Side-chain changes in a minibinder designed against the acetyltransferase YpeA

The surface that this binder covers on the bacterial acetyltransferase YpeA is largely acidic. It runs from a helix, across a loop bearing exposed hydrophobic side chains, to a pair of strands joined by a basic turn. The binder, a helical protein of 63 residues, meets it mainly through its first helix and the loop that follows.

Target sequence: MEKKVDIQYRMAELTDLEEITALVRQAALEMSCRGIDQWDELYPIREDFEQDIRRGQMTVGTLAGRAAVIYTINGACDPEYEGAAWKYPDKSCCILHRLCVNPLFQNRGIARQTMEHLERENAAKGVEAIRLDVFSRNPSALKLYRNCGFEKVGTVRWRKGLFYLMEKYLTNQ

Starting design: GMTLEERLEKRLREVKEENRIFKRFLYLLANEPTEEDWAQIRKYEREIAILEEKLKEVREANQ

Co-folded model of the target and the binder:
Amino acid sequence: MEKKVDIQYRMAELTDLEEITALVRQAALEMSCRGIDQWDELYPIREDFEQDIRRGQMTVGTLAGRAAVIYTINGACDPEYEGAAWKYPDKSCCILHRLCVNPLFQNRGIARQTMEHLERENAAKGVEAIRLDVFSRNPSALKLYRNCGFEKVGTVRWRKGLFYLMEKYLTNQ
Amino acid sequence: GMTLEERLEKRLREVKEENRIFKRFLYLLANEPTEEDWAQIRKYEREIAILEEKLKEVREANQ
């Protein structure tokens, strides 16, 4: 019998904003301690989360009354996405942003369980593909997305370095 | 019309959004932000702080 963590997923609300901001800041600090300087004082910031929440685009997963994971799903992407060799250019897609597991709950399979959740939820809405970017020097994130069946379809160089553009088709034929 | 509180809240949201967009832009550039870029961020942040202080005063007066 496979055990899953009992995470309750819901839309984030403005009353969650302080907890979410603190969660992401702690995660960024822990990544930086491992030499992964992906997130910093320019991005992501409190106002990014506030906008996501106000637009109804951020999900929070709670465990024992605490925020355990957050992510944002929308149609917004940076211009460099237009240059990728997307395998499903004519399919409906969404963009995954800012997936972050609370460091207090790390190493419990929460990121993988959350990916399964968001894939099912978006497939039920008719979304046929999910796209994202991932920092090439973040090995845990790369492993997560590859194990979830995402494929690299491009690269982009931003200030922090090389990022991979990845895509997963949600419908099996 | 809009109350003073409503006008301050609107301006605060506008300045925060401008700062967010500018920081995102700088995050994506190939090069590090210049001193001029940081000066612009500090200008946004000073305006935000002033608006937040003024809004606090207005809300306390309306208590």

All structures are predicted, and every effect comes from comparing modelled interfaces, not from measurement. Each mutant is made from the current lead, the best binder design up to that point.

The first change, Asn19Lys, replaces a first-helix asparagine that has no lasting contact with the target. It leaves the design a stronger predicted binder and is carried forward. The lysine lies against target Glu47 and forms a salt bridge with it, so the longer side chain probably spans a gap that asparagine cannot.

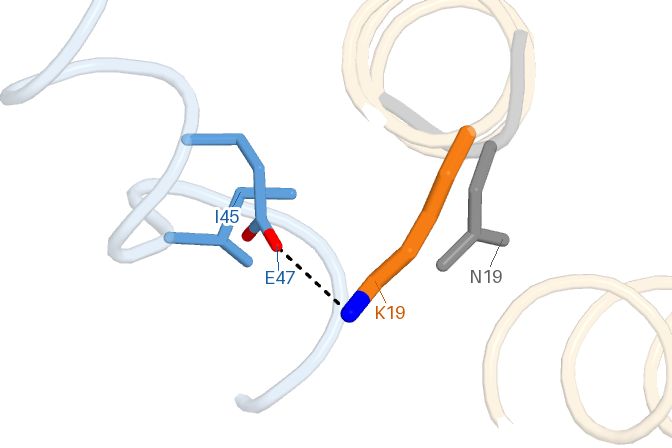
Asn19Lys beside target Ile45 and Glu47, with the old side chain in gray, the new one in orange and target residues in blue. These views use one predicted model apiece and draw its polar contacts as dashes; the text counts only contacts that most of the models share.

The next mutant combines Glu17Gln, Lys19Tyr and Tyr27Asn. In the current lead, Glu17 hydrogen-bonds to target Gln51 and Lys19 pairs with target Glu47, while Tyr27 sits among target Asp40, Leu42, Tyr43 and Lys160 and hydrogen-bonds to the backbone of Gln38. In the model, the combination seems to hurt binding severely. The bond to Gln51 and the salt bridge to Glu47 disappear, and Asn27 touches only target Tyr43 and Arg159. Losing the ring at position 27 is a plausible cause, although no change is isolated.

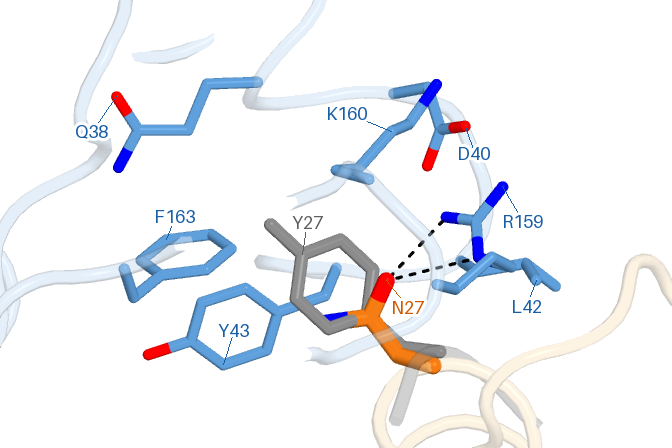
Tyr27Asn among target residues including Gln38, Leu42, Tyr43 and Arg159.

Tyr27Trp, Leu28Ile and Leu29Asp alter that same tyrosine, a leucine resting on target Trp158, and a loop leucine whose backbone bonds to that of target Arg159. The complex is predicted to be far less tight than with the current lead. The binder cannot be placed reliably, so poor fit of the larger tryptophan is only one possible explanation.

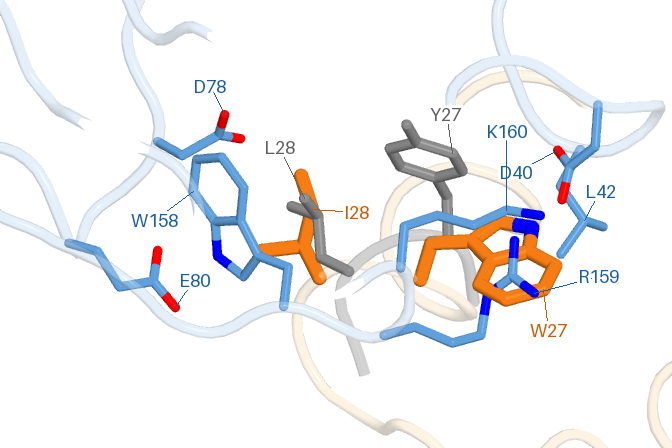
Tyr27Trp and Leu28Ile, laid onto the earlier pose, near target Leu42, Trp158 and Arg159.

Tyr27Ile and Leu28Val revisit these helix positions together with Ala30Ile, at a loop residue that grazes target Arg159. This sequence is expected to bind much more loosely, and its position on the target is uncertain. The β-branched side chains may suit the helix end poorly, besides lacking tyrosine's reach.

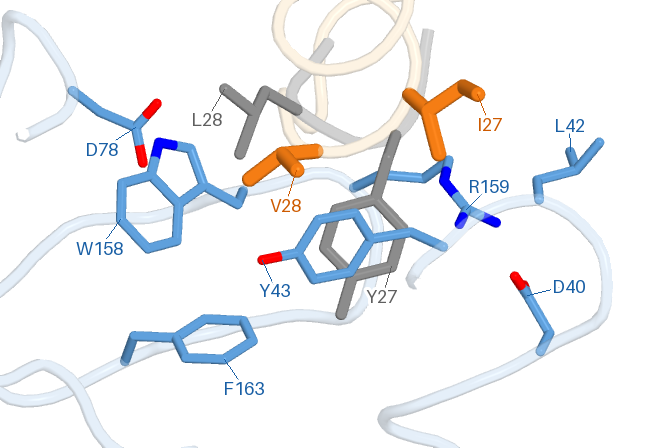
Tyr27Ile and Leu28Val near target Leu42, Tyr43 and Trp158.

Glu17Asp, Leu28Lys and Asn31Glu change residues that touch target Gln51, Trp158 and, marginally, Arg159. The mutant should bind about as well as the current lead, according to the model, and is set aside. Lys28 keeps the Trp158 contact and adds a salt bridge to target Asp78, but binder Arg20 loses its polar bonds to target Asp48 and Gln51. Gains and losses may cancel.

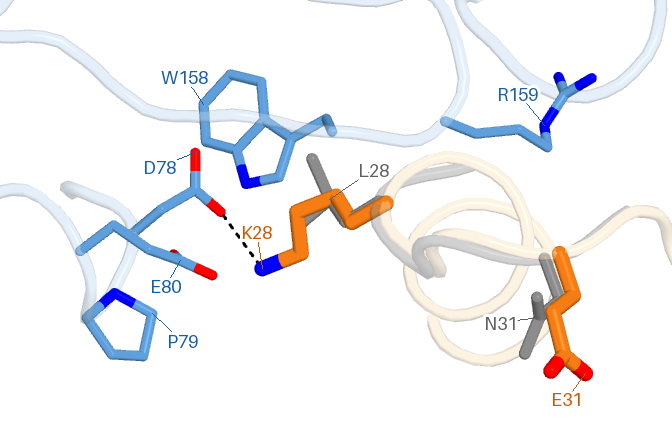
Leu28Lys and Asn31Glu near target Asp78, Trp158 and Arg159.

Trp38Arg replaces a second-helix tryptophan that leans on target Glu41 and Leu42. Its computed effect on binding is detrimental. Arginine finds no stable partner despite the nearby glutamate, which suggests that a broad nonpolar face serves better here than a complementary charge.

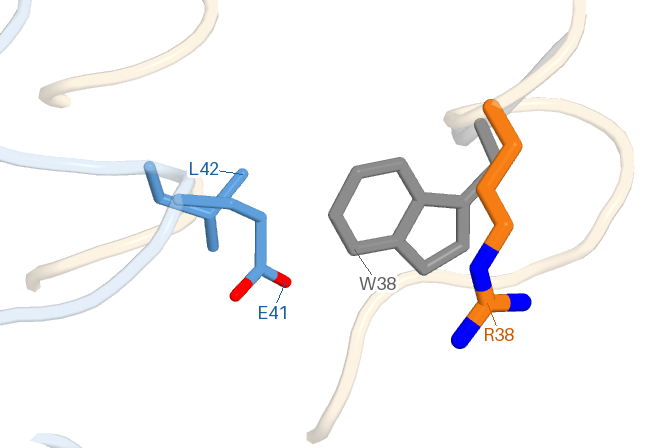
Trp38Arg beside target Glu41 and Leu42.

Arg11Glu reverses a charge at a first-helix position with no persistent target contact. It leaves the design an about equally good binder in the prediction and is not retained. The glutamate also touches nothing on the target, presumably because it lies too far away.

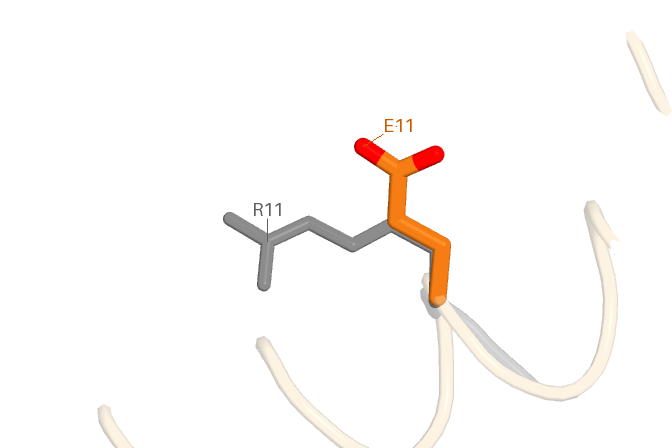
Arg11Glu, with no target residue close enough to be drawn.

Ala39Glu replaces a second-helix alanine that also lacks a target partner. It seems not to matter for modelled binding, and the current lead stands. Although next to binder Trp38, the new side chain stays outside the interface.

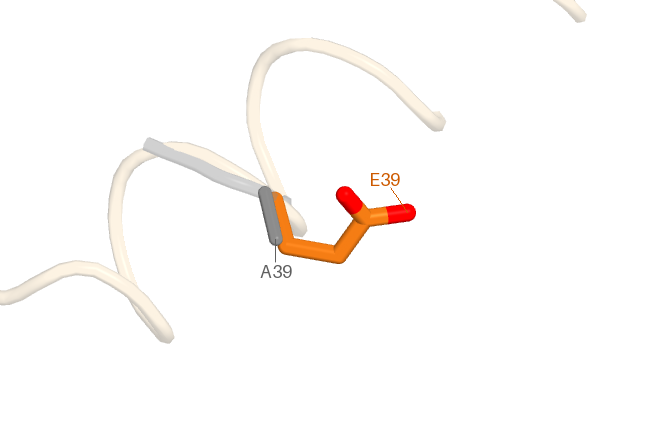
Ala39Glu, with no target residue near enough to appear.

Glu17Ser shortens the side chain that hydrogen-bonds to target Gln51. The complex is predicted to be about as tight as with the current lead, which stays in place. That bond is lost, as is the salt bridge from binder Arg20 to target Asp48, so neither appears essential.

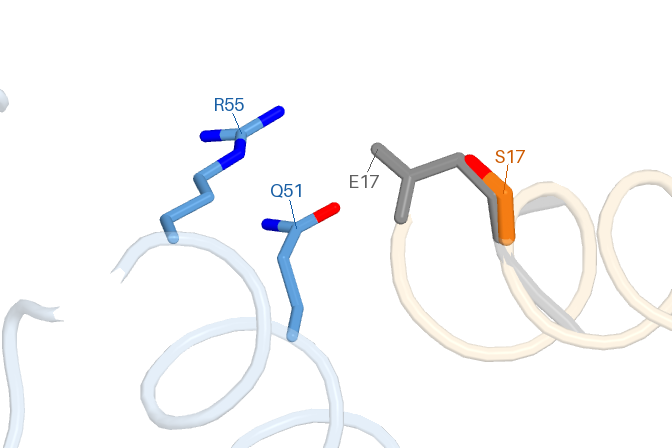
Glu17Ser near target Gln51 and Arg55.

Tyr27Arg changes only the tyrosine lodged between the target's Asp40–Tyr43 stretch and Lys160. The sequence containing it is expected to bind far more loosely, and no dependable bound arrangement emerges. A flexible, charged chain apparently cannot replace the ring's packing and its hydrogen bond to target Gln38.

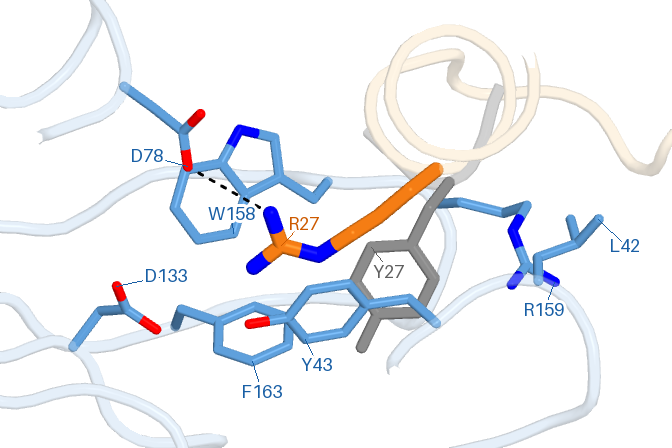
Tyr27Arg among target residues including Leu42, Tyr43 and Phe163.

Arg20Leu removes an arginine that lies across target Glu47, Asp48 and Gln51 and bonds to the latter two. By prediction, the mutant should bind much less avidly than the current lead. Leucine still touches both acids but makes no polar bonds and misses Gln51. Since those bonds lapse harmlessly in other mutants, the likelier problem is exchanging a long, positive side chain for a nonpolar one on an acidic patch.

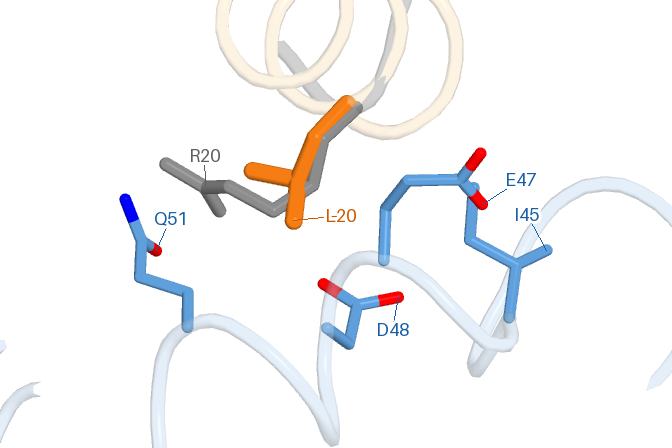
Arg20Leu facing target Ile45, Glu47, Asp48 and Gln51.

Lys23Tyr replaces a lysine that contacts target Leu42 and Ile45 and hydrogen-bonds to the backbone of Glu41. The predicted effect is strongly detrimental. No trustworthy placement is available to explain it, but the ring may be too bulky where the helix passes the target loop.

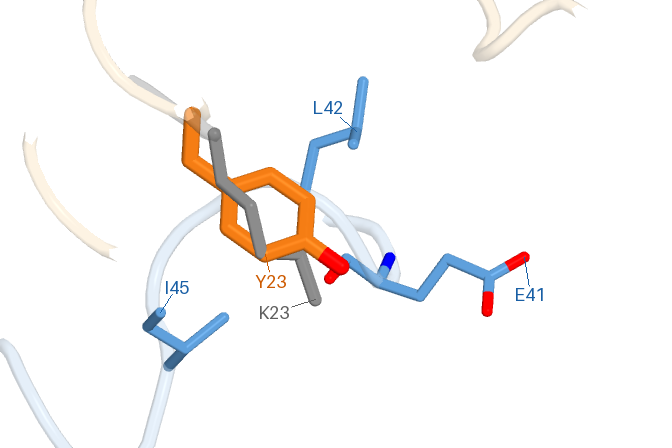
Lys23Tyr, laid onto the earlier pose, beside target Glu41, Leu42 and Ile45.

Leu26Tyr alters a residue that meets target Leu42 with its side chain and Arg159 with its backbone. It leaves the design a far weaker predicted binder, again without a reliable complex. One inference is that the leucine-to-leucine contact has little room for a larger, more polar group.

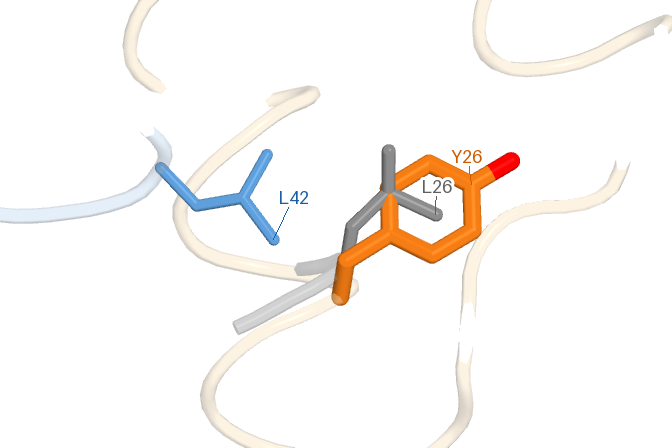
Leu26Tyr, laid onto the earlier pose, beside target Leu42.

Lys19Met exchanges the lysine paired with target Glu47 for an uncharged chain of similar length. This seems to make little difference to computed binding, and lysine stays. Methionine still rests on Glu47 without a salt bridge, suggesting that reach and packing matter more here than charge.

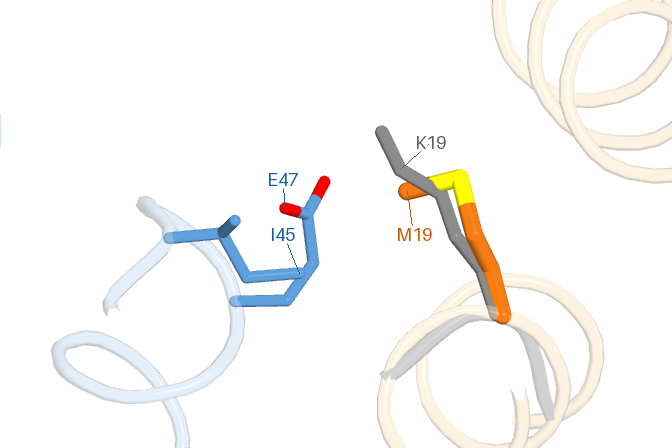
Lys19Met beside target Ile45 and Glu47.

Arg24Tyr comes together with Leu28Lys and Ala39Glu. Arg24 contacts target Tyr43 and forms a salt bridge with Asp78, Leu28 touches target Trp158, and Ala39 has no partner. The complex is predicted to be tighter than with the current lead, and all three changes are kept. Tyr24 lies against Tyr43 and Asp78 and hydrogen-bonds to the latter, while Lys28 takes over the salt bridge and still touches Trp158. The two may complement each other, adding aromatic packing while preserving the charge pair, but neither can be credited alone. Glu39 remains out of contact.

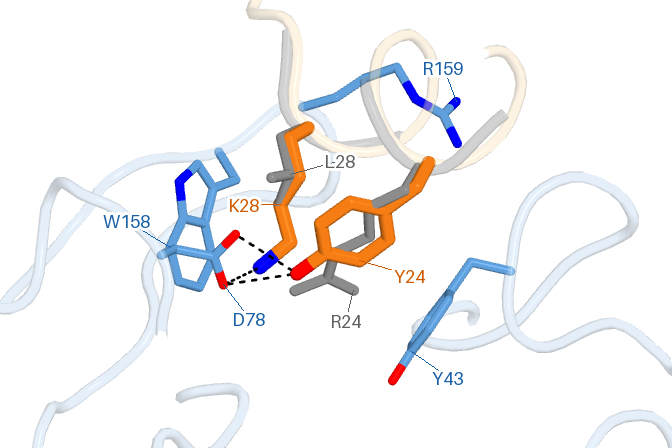
Arg24Tyr and Leu28Lys with target Tyr43, Asp78, Trp158 and Arg159.

Lys19Tyr, Lys23Val and Pro33Leu replace the partner of target Glu47, the lysine over target Glu41, Leu42 and Ile45, and a loop proline touching Leu42. This sequence is expected to bind more loosely. All three new side chains reach the target, but both lysines' polar bonds vanish, as does the backbone bond between binder Leu29 and target Arg159. The loop may have shifted, though the responsible change is unknown.

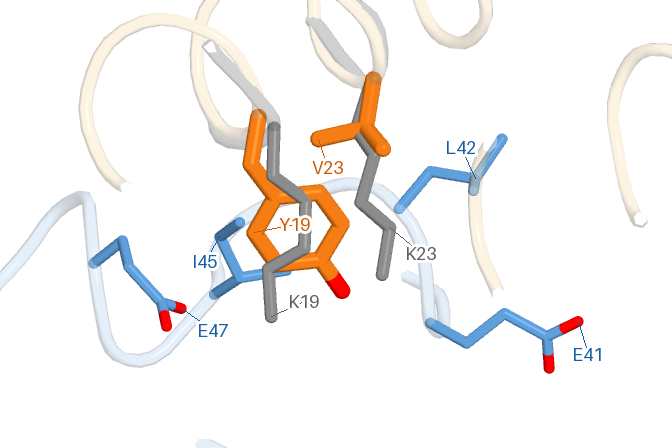
Lys23Val and Lys19Tyr near target Glu41, Leu42, Ile45 and Glu47.

Tyr27Asp puts a short acid in place of the ring that contacts target Asp40, Leu42, Tyr43 and Lys160. In the model, the mutant should bind far less avidly than the current lead, and it has no well-defined position. Aspartate probably leaves the site unfilled and may be repelled by Asp40.

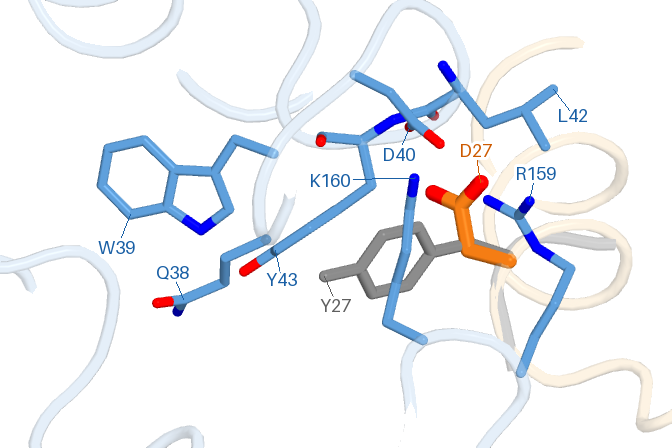
Tyr27Asp, laid onto the earlier pose, near target Gln38, Asp40, Tyr43 and Lys160.

Lys23Ala trims the lysine contacting target Glu41, Leu42 and Ile45 to a methyl group. The computed effect is favorable, and the mutant becomes the current lead. Alanine touches only Leu42, but binder Lys16 now reaches target Glu50, binder Lys19 gains Ile45, and binder Pro33 trades Leu42 for target Arg159. A small residue may let the helix settle better, consistent with the poor result for tyrosine here.

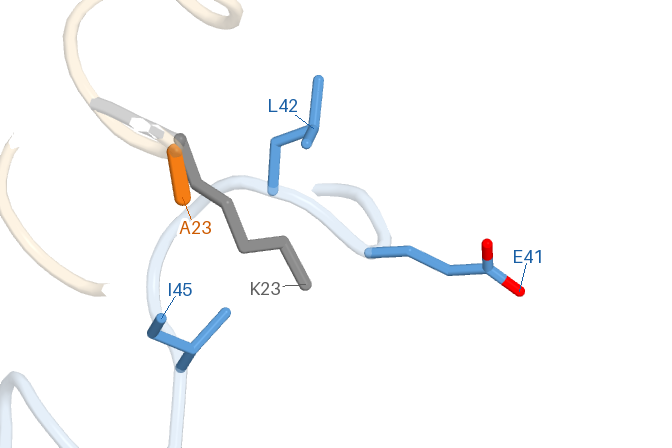
Lys23Ala beside target Glu41, Leu42 and Ile45.

Tyr24His substitutes a smaller ring for the one lying against target Tyr43 and Asp78. It leaves the design a weaker predicted binder, so tyrosine stays. Histidine keeps a hydrogen bond to Asp78 but loses the packing on both residues, implying that the bond alone is not enough.

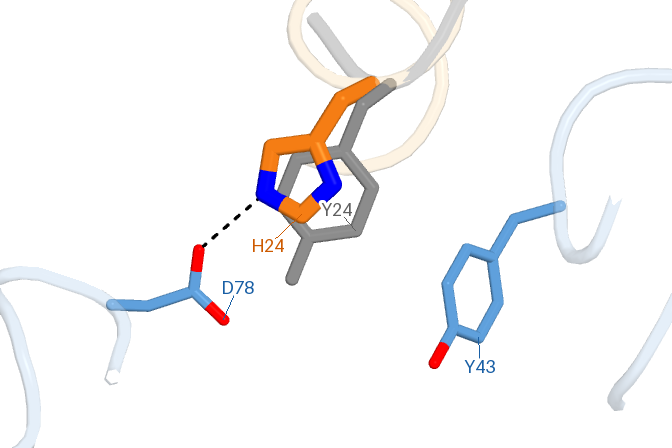
Tyr24His beside target Tyr43 and Asp78.

The best design overall carries Asn19Lys, Lys23Ala, Arg24Tyr, Leu28Lys and Ala39Glu. Its interface is modelled with confidence, and it is predicted to bind far better than the starting design.

Final design: GMTLEERLEKRLREVKEEKRIFAYFLYKLANEPTEEDWEQIRKYEREIAILEEKLKEVREANQ

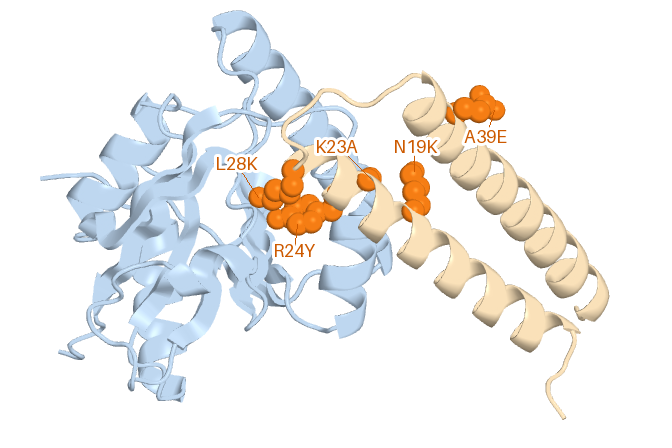
The final complex, with the target in pale blue, the binder in pale orange and side chains that differ from the start as orange spheres.

The predictions favor an interface carried by the binder's first helix. They call for tyrosine at position 27, between target Tyr43 and Lys160, and arginine at 20, over the acidic helix. Position 19 benefits from a long side chain, lysine or methionine, that reaches target Glu47, whereas 23 does best with a small alanine. Tyrosine at 24 and lysine at 28 together suit target Tyr43, Asp78 and Trp158. Binder Leu26 and Trp38 cover target Leu42, and the backbone around the helix end holds target Arg159. Binder positions 11, 17 and 39 appear tolerant. The changes to avoid are replacing Tyr27, placing a bulky ring at 23 or 26, making 20 nonpolar, shrinking the ring at 24, and trading Trp38 for a charged side chain.